# Nanobody mutations against a calcineurin-like phosphoesterase domain-containing protein

The target, a calcineurin-like phosphoesterase domain-containing protein from Coriobacteriia (possibly just one domain of it): MTNYYTSDLHLGHANIIKLCNRPFHTVEEMDHALIDNWNARVHRDDHVYIVGDFSFRSKRPVSDYFDKLAGHKHLIIGNHDGSWMRNFDLEAFFESVDNELMIVDRNRHVIMNHYPLMTFPRKSYLVYGHIHNDKPASYWPVLKTYEHALNASVEVNGYMPVTLDELITNNAMWRSDEA

The starting nanobody, numbered sequentially along the chain: QVQLVESGGGLVQAGGSLRLSCAASGNISFAYKMGWYRQTPGSQRELVATIESYRGNFAGNTNYVDSVKGRFTISGDNAKNTVYLQMSSLKPEDTAVYYCNLRTYAPGDIPGGSYWGQGTQVTVSS

Co-folded model of the target and the binder:
Amino acid sequence: MTNYYTSDLHLGHANIIKLCNRPFHTVEEMDHALIDNWNARVHRDDHVYIVGDFSFRSKRPVSDYFDKLAGHKHLIIGNHDGSWMRNFDLEAFFESVDNELMIVDRNRHVIMNHYPLMTFPRKSYLVYGHIHNDKPASYWPVLKTYEHALNASVEVNGYMPVTLDELITNNAMWRSDEA
Amino acid sequence: QVQLVESGGGLVQAGGSLRLSCAASGNISFAYKMGWYRQTPGSQRELVATIESYRGNFAGNTNYVDSVKGRFTISGDNAKNTVYLQMSSLKPEDTAVYYCNLRTYAPGDIPGGSYWGQGTQVTVSS
Repeated sequence: MTNYYTSDLHLGHANIIKLCNRPFHTVEEMDHALIDNWNARVHRDDHVYIVGDFSFRSKRPVSDYFDKLAGHKHLIIGNHDGSWMRNFDLEAFFESVDNELMIVDRNRHVIMNHYPLMTFPRKSYLVYGHIHNDKPASYWPVLKTYEHALNASVEVNGYMPVTLDELITNNAMWRSDEA
Repeated sequence: QVQLVESGGGLVQAGGSLRLSCAASGNISFAYKMGWYRQTPGSQRELVATIESYRGNFAGNTNYVDSVKGRFTISGDNAKNTVYLQMSSLKPEDTAVYYCNLRTYAPGDIPGGSYWGQGTQVTVSS
């Protein structure tokens, strides 16, 4: 049993490809790649924590995506999730649904919130999403100094679910990338 | 582990052209960016151009430093795991050691991070 983290999949959201420079030509190609990358790593007994913005503006029912994704799913609610959530039985698919969630992952405290928080408990990791691979001048200078604040967005993590250790490594690389 | 080998540097007169090559070997399945940097003695390395990739396919977005826009072109050959820098309208100020860089994710036991080549000298004479 392994814990995986991901965020901001934006399944079905064609415009996200150009907005975030995702390496896909169509929304169908993107959704297929995201699902394949998930299932290549996640097994039936594994847990995936989705740190918000699972789907947005999809022409398909969200259940079509859920039926294809392996493992136990946990949703931390993002700002775009509200639109698909109102007509979906969340308990049929998600083992938990929260605005903020704290877990212990191999003796490490992990706090998950869709938004990058400016403060969180000492000796904990914050796992967040929302900003994708953006580094806005207004808050990036502070956020980048928080080595324990980890961006789970697919753009930062190779479009696949990642373990906590992989998240730490990917974020160290992302912080060092030039604009 | 990944290894990068640059080639194509040399001496050229101003206004001339060169094509640099960077061949990558090893497991590059999770490479997400390759690029060219250049350095003159006493200065820090300067970004020249980058190309994004997905799963070793170097056909993503490109980025250039302003001083080379319109003169340099970065491209990839996926069959050869190679990235090129086509340099045209070369100027004496383009004289530098050019370094290839690759960045890769490290899922599982694949070593991740940033990899550099040995550099290739480009000298533009007036």

Every structure and binding call here came from prediction, and none was measured.

## 1. p.Phe30Leu/p.Arg103Tyr

The p.Phe30Leu/p.Arg103Tyr mutant was predicted to bind far less tightly than the starting nanobody, which remained the running best. Phe30 in CDR1 had rested against target Met160, while Arg103 in CDR3 had hydrogen-bonded to target Ser176 and formed a salt bridge with Asp177. Tyrosine has no positive charge to offer that aspartate, which may have mattered. However, the mutant could not be placed reliably on the target, and either mutation could have been responsible.

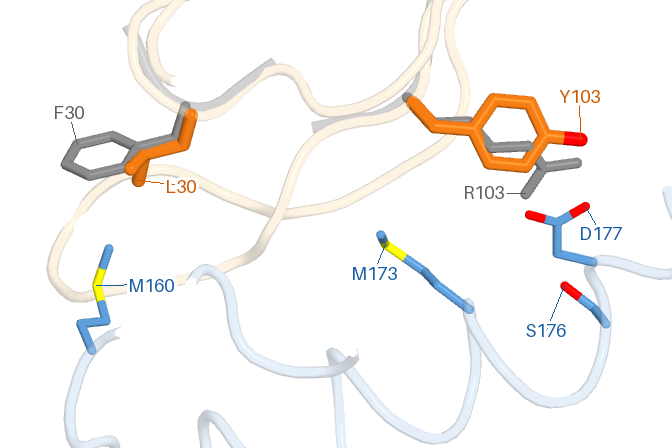
The p.Phe30Leu/p.Arg103Tyr sites with target Met160, Ser176 and Asp177, showing old side chains in gray, new ones in orange and target residues in blue. Only one of the repeated predictions is pictured each time, with dashes for its possible hydrogen bonds; the description keeps to bonds found in a majority of the models.

## 2. p.Tyr105Trp/p.Ser114Glu

The predicted verdict on p.Tyr105Trp/p.Ser114Glu was a gain, making it the running best. In CDR3, Tyr105 had lain against target Val156, Asn157, Gly158 and Asn170 and hydrogen-bonded to the backbone of Glu155. Trp105 gave up that bond and the Val156 contact but kept the other three. Glu114, also in CDR3, grazed target Met173, where serine had made no consistent contact. The broader indole ring may have covered the target's loop better, though the two mutations shared the credit.

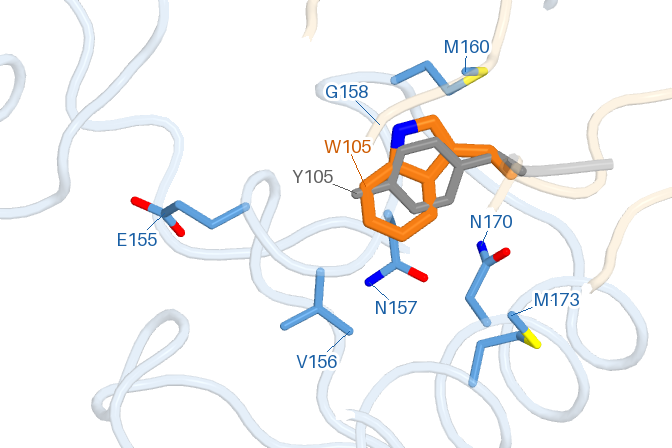
The p.Tyr105Trp site with target Glu155, Val156, Asn157, Gly158 and Asn170.

## 3. p.Gly108Ser

For p.Gly108Ser, the computed affinity declined, and the mutation was dropped. The backbone of Gly108 in CDR3 had hydrogen-bonded to Glu166 on a target helix, whereas serine made no lasting contact. Glycine can adopt backbone angles that other residues find costly, so this version of the loop may have needed it to reach the glutamate.

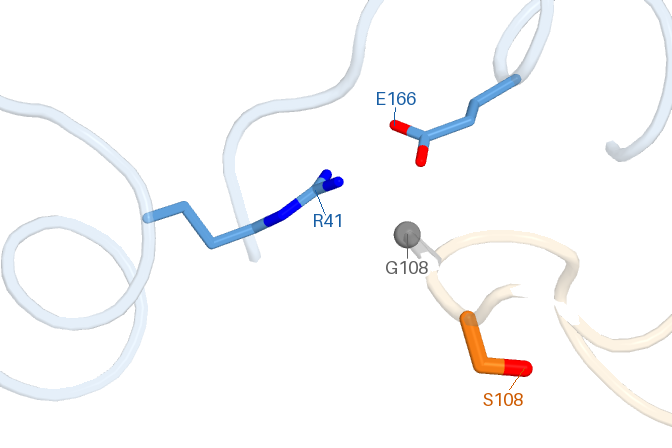
The p.Gly108Ser site with target Arg41 and Glu166.

## 4. p.Pro107Gly/p.Asp109Gly

Predicted binding of p.Pro107Gly/p.Asp109Gly was judged better, and both CDR3 mutations were carried forward. Pro107 had sat against target Met160, while Gly107 only brushed Arg41, Met160 and Glu166. Gly109 also brushed Glu166, where aspartate had had no regular partner.

The binder's Gly108 lost its bond to target Glu166, but Ala106 now nestled against that glutamate and Trp105 reached target Met173. A more flexible loop may have settled more closely onto the helix, and removing a negative charge near Glu166 could also have helped.

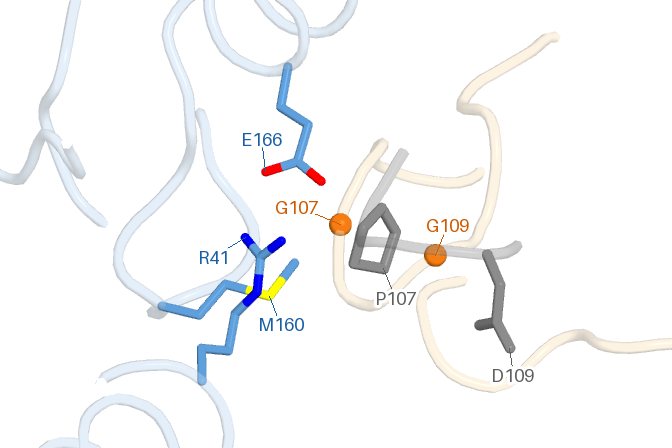
The p.Pro107Gly/p.Asp109Gly sites with target Arg41, Met160 and Glu166.

## 5. p.Tyr32Phe/p.Gly107Ala

The modelled binding call for p.Tyr32Phe/p.Gly107Ala was much weaker than for the running best, so neither mutation was kept. Tyr32 in CDR1 had lightly touched target Met173 and Asp177, and phenylalanine, lacking the hydroxyl, held neither contact. Ala107 leaned on target Met160 more firmly than glycine had.

Elsewhere, binder Phe30, Leu47 and Tyr54 picked up target Asn37, Ala179 and Ala33, respectively, while framework Asn61 lost a hydrogen bond to target Asn21. Such scattered changes suggested that the nanobody had shifted, and the added contacts evidently did not compensate.

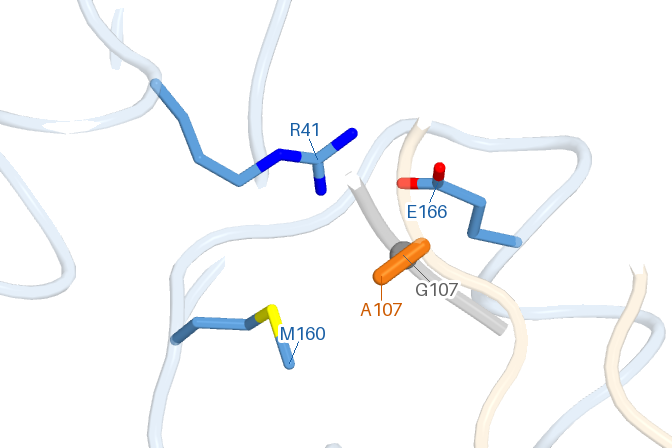
The p.Gly107Ala site with target Arg41, Met160 and Glu166.

## 6. p.Trp105Ser/p.Ala106Lys

The complex with p.Trp105Ser/p.Ala106Lys was predicted to be far weaker, and the running best stood. Trp105 had spanned target Val156 through Gly158, plus Asn170 and Met173. Ala106 had fitted against target Glu166 and Thr169, with its backbone hydrogen-bonded to Asn170. No trustworthy binding mode emerged for the mutant. Serine removed most of the ring's surface, and lysine may have been too long for the alanine's place despite the nearby glutamate.

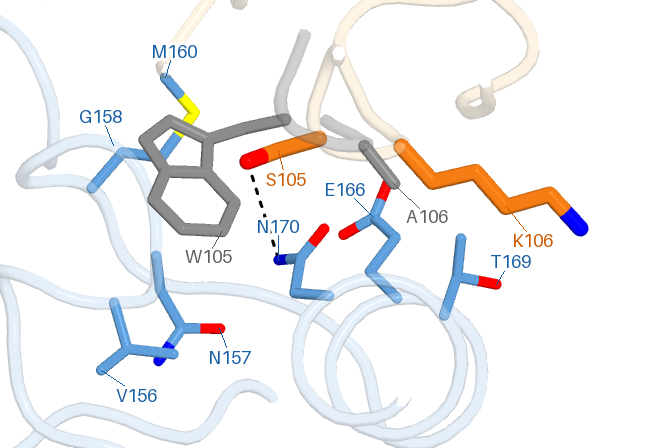
The p.Trp105Ser/p.Ala106Lys sites with target Asn157, Gly158, Glu166, Thr169 and Asn170.

## 7. p.Tyr32Ser/p.Arg103Asn

The verdict on p.Tyr32Ser/p.Arg103Asn was a large predicted loss, and the pair was discarded. Arg103 had hydrogen-bonded to target Ser176 and the Met173 backbone while lying against Asp177. The shorter, neutral asparagine only skimmed Met173. Ser32 lost the tyrosine's light contacts, and binder Trp105 came away from target Val156 and Met173. Shortening both side chains probably left this end of the target helix poorly held.

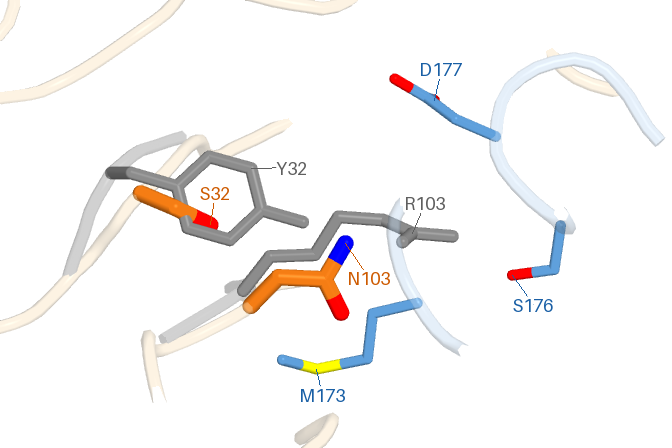
The p.Tyr32Ser/p.Arg103Asn sites with target Met173, Ser176 and Asp177.

## 8. p.Glu114Val

With p.Glu114Val, the expected affinity held roughly steady, so the running best kept its glutamate. Glu114 had no persistent target contact in this background, whereas valine settled against target Met173. The pairing was chemically reasonable, but a small hydrophobic contact at this apparently peripheral position seemed to add little.

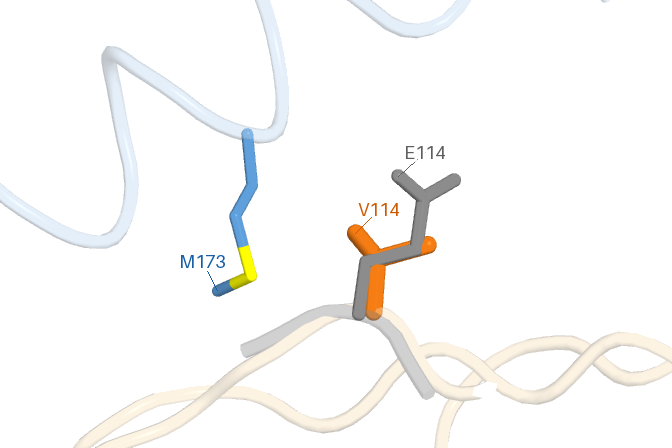
The p.Glu114Val site with target Met173.

## 9. p.Lys33Arg/p.Ala106Tyr

The p.Lys33Arg/p.Ala106Tyr mutant was judged far worse in predicted binding and was set aside. Lys33 in CDR1 had formed a salt bridge with target Asp177, and Ala106 had sat close against target Glu166, Thr169 and Asn170. The mutant's position on the target was too uncertain to read contacts from. Since arginine preserved the charge, crowding by tyrosine was the likelier explanation, though neither mutation was tested alone.

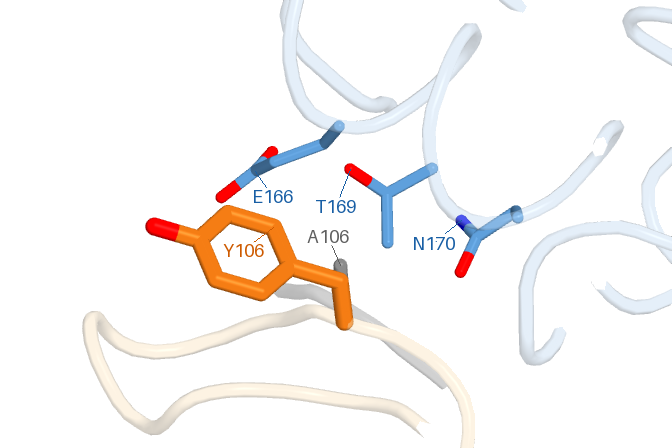
The p.Ala106Tyr site with target Glu166, Thr169 and Asn170.

## 10. p.Trp105Ala

For p.Trp105Ala, the computed call was sharply weakened binding, and tryptophan stayed. Where the ring had covered target Val156, Asn157, Gly158, Asn170 and Met173, alanine made only glancing contact with Gly158 and Asn170. As a single mutation, it showed that the prediction depended heavily on this side chain, probably because a large ring could bridge the target's loop and helix.

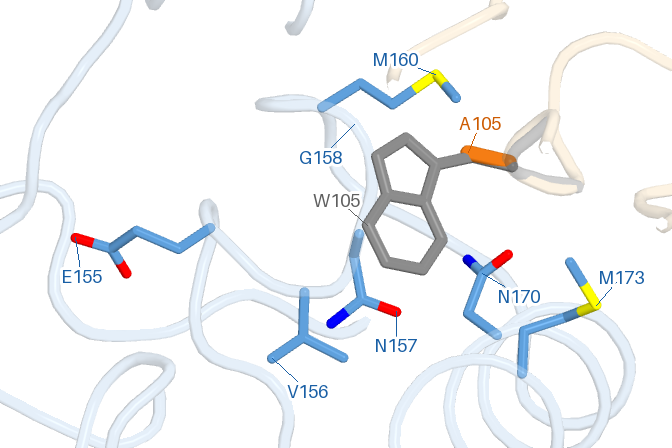
The p.Trp105Ala site with target Val156, Asn157, Gly158, Asn170 and Met173.

## 11. p.Phe30Glu

The p.Phe30Glu mutant was predicted to bind more tightly and became the running best. Glutamate rested against target Met160 just as phenylalanine had, presumably through the nonpolar stem of its side chain. The position evidently did not require an aromatic ring, but the contacts did not explain the improvement.

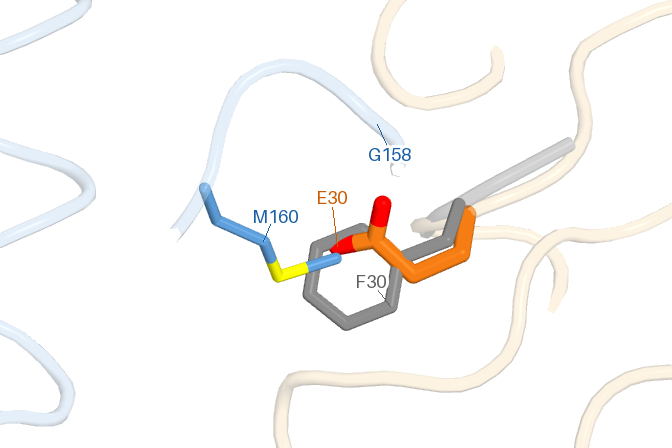
The p.Phe30Glu site with target Gly158 and Met160.

## 12. p.Tyr32Leu

The modelled verdict on p.Tyr32Leu was a heavy loss, so tyrosine was retained. Leucine lost the faint contacts with target Met173 and Asp177, and the effects spread. Binder Glu30 left target Met160, Arg103 no longer lay against target Asp177, and Glu52 in CDR2 lost its hydrogen bond to target Asn21, although binder Asn61 pressed closer to that asparagine. Tyr32 may therefore have mattered more for positioning the binder's loops than for its own contacts.

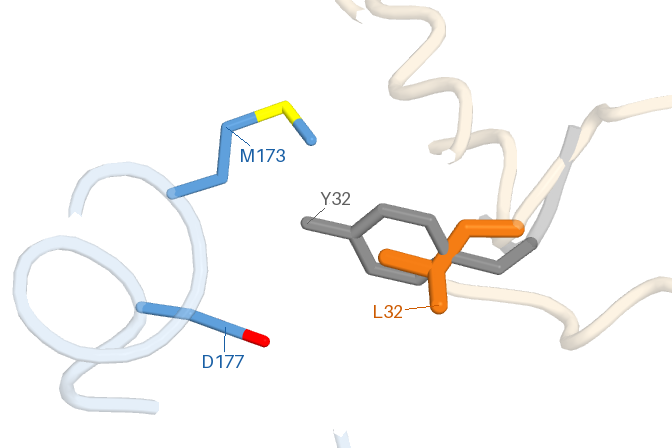
The p.Tyr32Leu site with target Met173 and Asp177.

## 13. p.Tyr32Arg/p.Arg103Lys

For p.Tyr32Arg/p.Arg103Lys, predicted affinity fell, and the running best was unchanged. Arg32 gained a salt bridge with target Asp177. Lys103, however, only grazed that aspartate and lacked the arginine's hydrogen bonds to target Ser176 and the Met173 backbone. Binder Glu52 and Asn61 also lost their bonds to target Asn21. Positive charge near Asp177 seemed insufficient, perhaps because lysine could not reproduce the spread of hydrogen bonds from a guanidinium group.

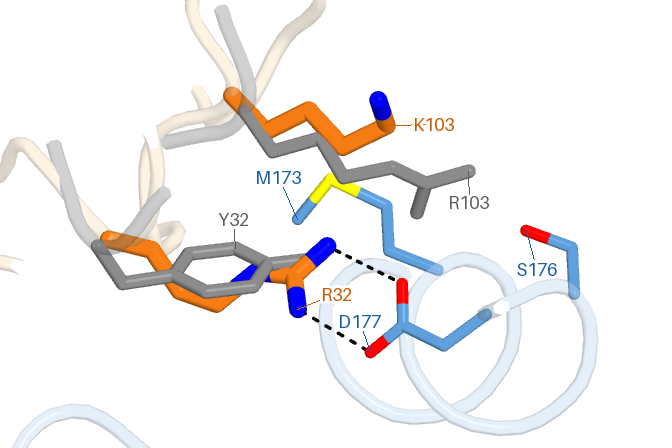
The p.Tyr32Arg/p.Arg103Lys sites with target Met173, Ser176 and Asp177.

## 14. p.Trp105Tyr/p.Glu114Ser

Computed binding of p.Trp105Tyr/p.Glu114Ser, which restored two starting residues, was judged far worse, and neither reversion was kept. Tyrosine regained the hydrogen bond to the target's Glu155 backbone but lacked a contact that tryptophan made with target Trp174 in this background. Ser114 lost the light touch on target Met173.

Binder Arg103 traded close packing for a salt bridge with target Asp177, while binder Glu52 and Asn61 lost their bonds to target Asn21. Because valine had been tolerated at position 114, the smaller ring at 105 was the stronger suspect.

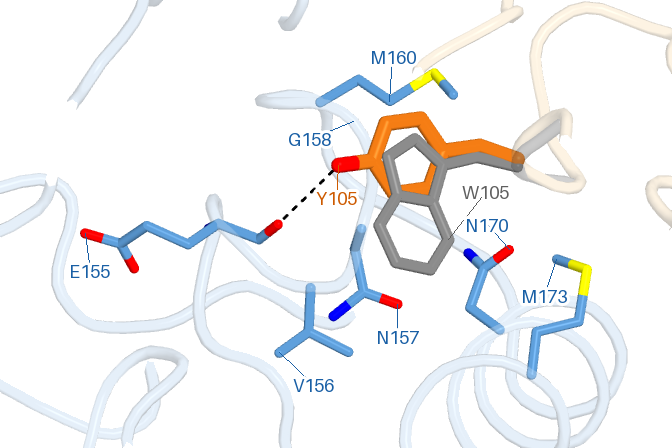
The p.Trp105Tyr site with target Glu155, Val156, Asn157, Gly158 and Asn170.

## 15. p.Arg55Lys/p.Thr104Gln/p.Gly108Ser

The predicted call for p.Arg55Lys/p.Thr104Gln/p.Gly108Ser was improved binding, and all three mutations entered the running best. In CDR2, Arg55 had hydrogen-bonded to target Asn37, whereas Lys55 bonded to the backbone of target Gly158. Gln104 in CDR3 skimmed target Met173 as threonine had, and Ser108 kept glycine's slight contacts with target Arg41, Met160 and Glu166.

Serine at 108 had hurt in mutant 3, but the backbone bond at stake then had since disappeared, and the new neighboring glycines may have accommodated it. The lysine's switch of partner was the clearest change, although its contribution was not isolated.

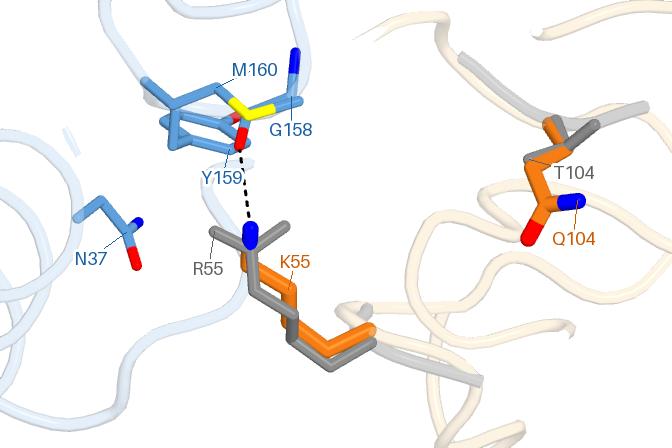
The p.Arg55Lys/p.Thr104Gln sites with target Asn37, Gly158, Tyr159 and Met160.

## 16. p.Ala106Thr/p.Gly112Asn

The p.Ala106Thr/p.Gly112Asn mutant was expected to bind far less tightly than the running best and was dropped. Ala106 had been tucked against target Glu166, Thr169 and Asn170, and Gly112 in CDR3 had just reached target Met173. The prediction gave no dependable arrangement for the complex. Even a small branched side chain may have crowded position 106, or the loop may have needed glycine's flexibility at 112.

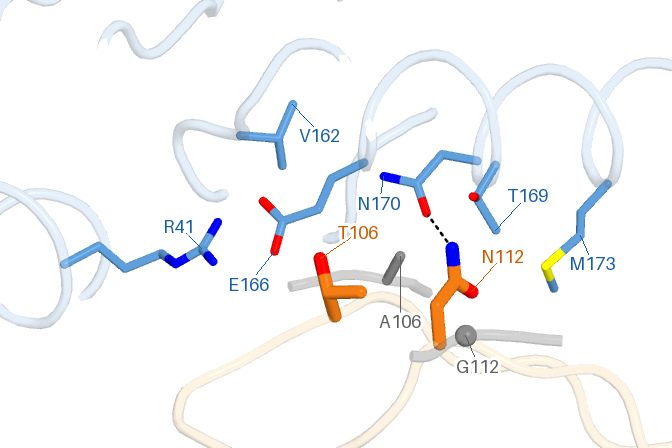
The p.Ala106Thr/p.Gly112Asn sites with target Glu166, Thr169, Asn170 and Met173.

## 17. p.Lys55Arg/p.Trp105Tyr

The computed verdict on p.Lys55Arg/p.Trp105Tyr was a loss, leaving the running best in place. Arg55 returned to target Asn37 and gave up the lysine's bond to the Gly158 backbone. Tyr105 bonded to the target's Glu155 backbone and still covered Val156 through Gly158, but lost the helix residues Asn170 and Met173. This fitted the idea that tryptophan's reach was worth more than tyrosine's hydrogen bond, though the arginine may also have contributed.

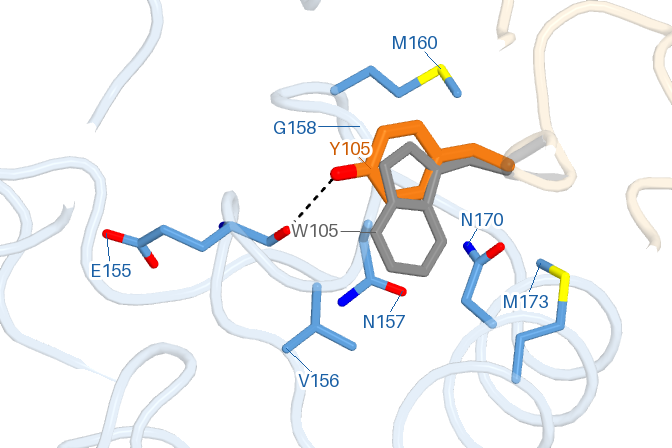
The p.Trp105Tyr site with target Glu155, Val156, Gly158, Asn170 and Met173.

## The final design and what the target wanted

The overall best was mutant 15, carrying p.Phe30Glu/p.Arg55Lys/p.Thr104Gln/p.Tyr105Trp/p.Pro107Gly/p.Gly108Ser/p.Asp109Gly/p.Ser114Glu. It had a confidently modelled interface and was predicted to bind far better than the starting nanobody.

Its sequence: QVQLVESGGGLVQAGGSLRLSCAASGNISEAYKMGWYRQTPGSQRELVATIESYKGNFAGNTNYVDSVKGRFTISGDNAKNTVYLQMSSLKPEDTAVYYCNLRQWAGSGIPGGEYWGQGTQVTVSS

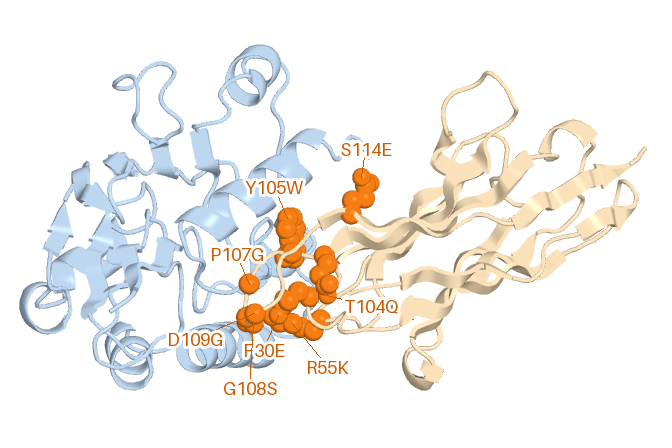
The whole final complex, with the target in pale blue, the binder in pale orange and the side chains that differ from the start as orange spheres.

The predictions favored a large aromatic side chain at binder position 105, with tryptophan spanning the target's Val156–Gly158 loop and helix residues Asn170 and Met173. Beside it they favored a small Ala106, close against target Glu166 and Thr169 and backbone-bonded to Asn170, followed by a glycine-rich stretch. Around target Met173, Ser176 and Asp177, they favored Arg103 for hydrogen bonding, Lys33 for a salt bridge and Tyr32 as likely support.

At target Met160, glutamate was preferred to phenylalanine at binder position 30. The best design also bonded Lys55 to the target's Gly158 backbone. Its Tyr54 lay against target Pro23, Phe24 and Tyr159 and bonded to Asn37, while its Glu52 and Asn61 bonded to target Asn21, though these three binder positions were never varied.

The predictions argued most directly against shrinking Trp105 or replacing Tyr32 with leucine. Every other replacement of Tyr32, and every mutant that enlarged Ala106 or replaced Arg103, also fared worse, although each carried a second mutation. An extra contact or salt bridge was not enough when the established hydrogen bonds were lost.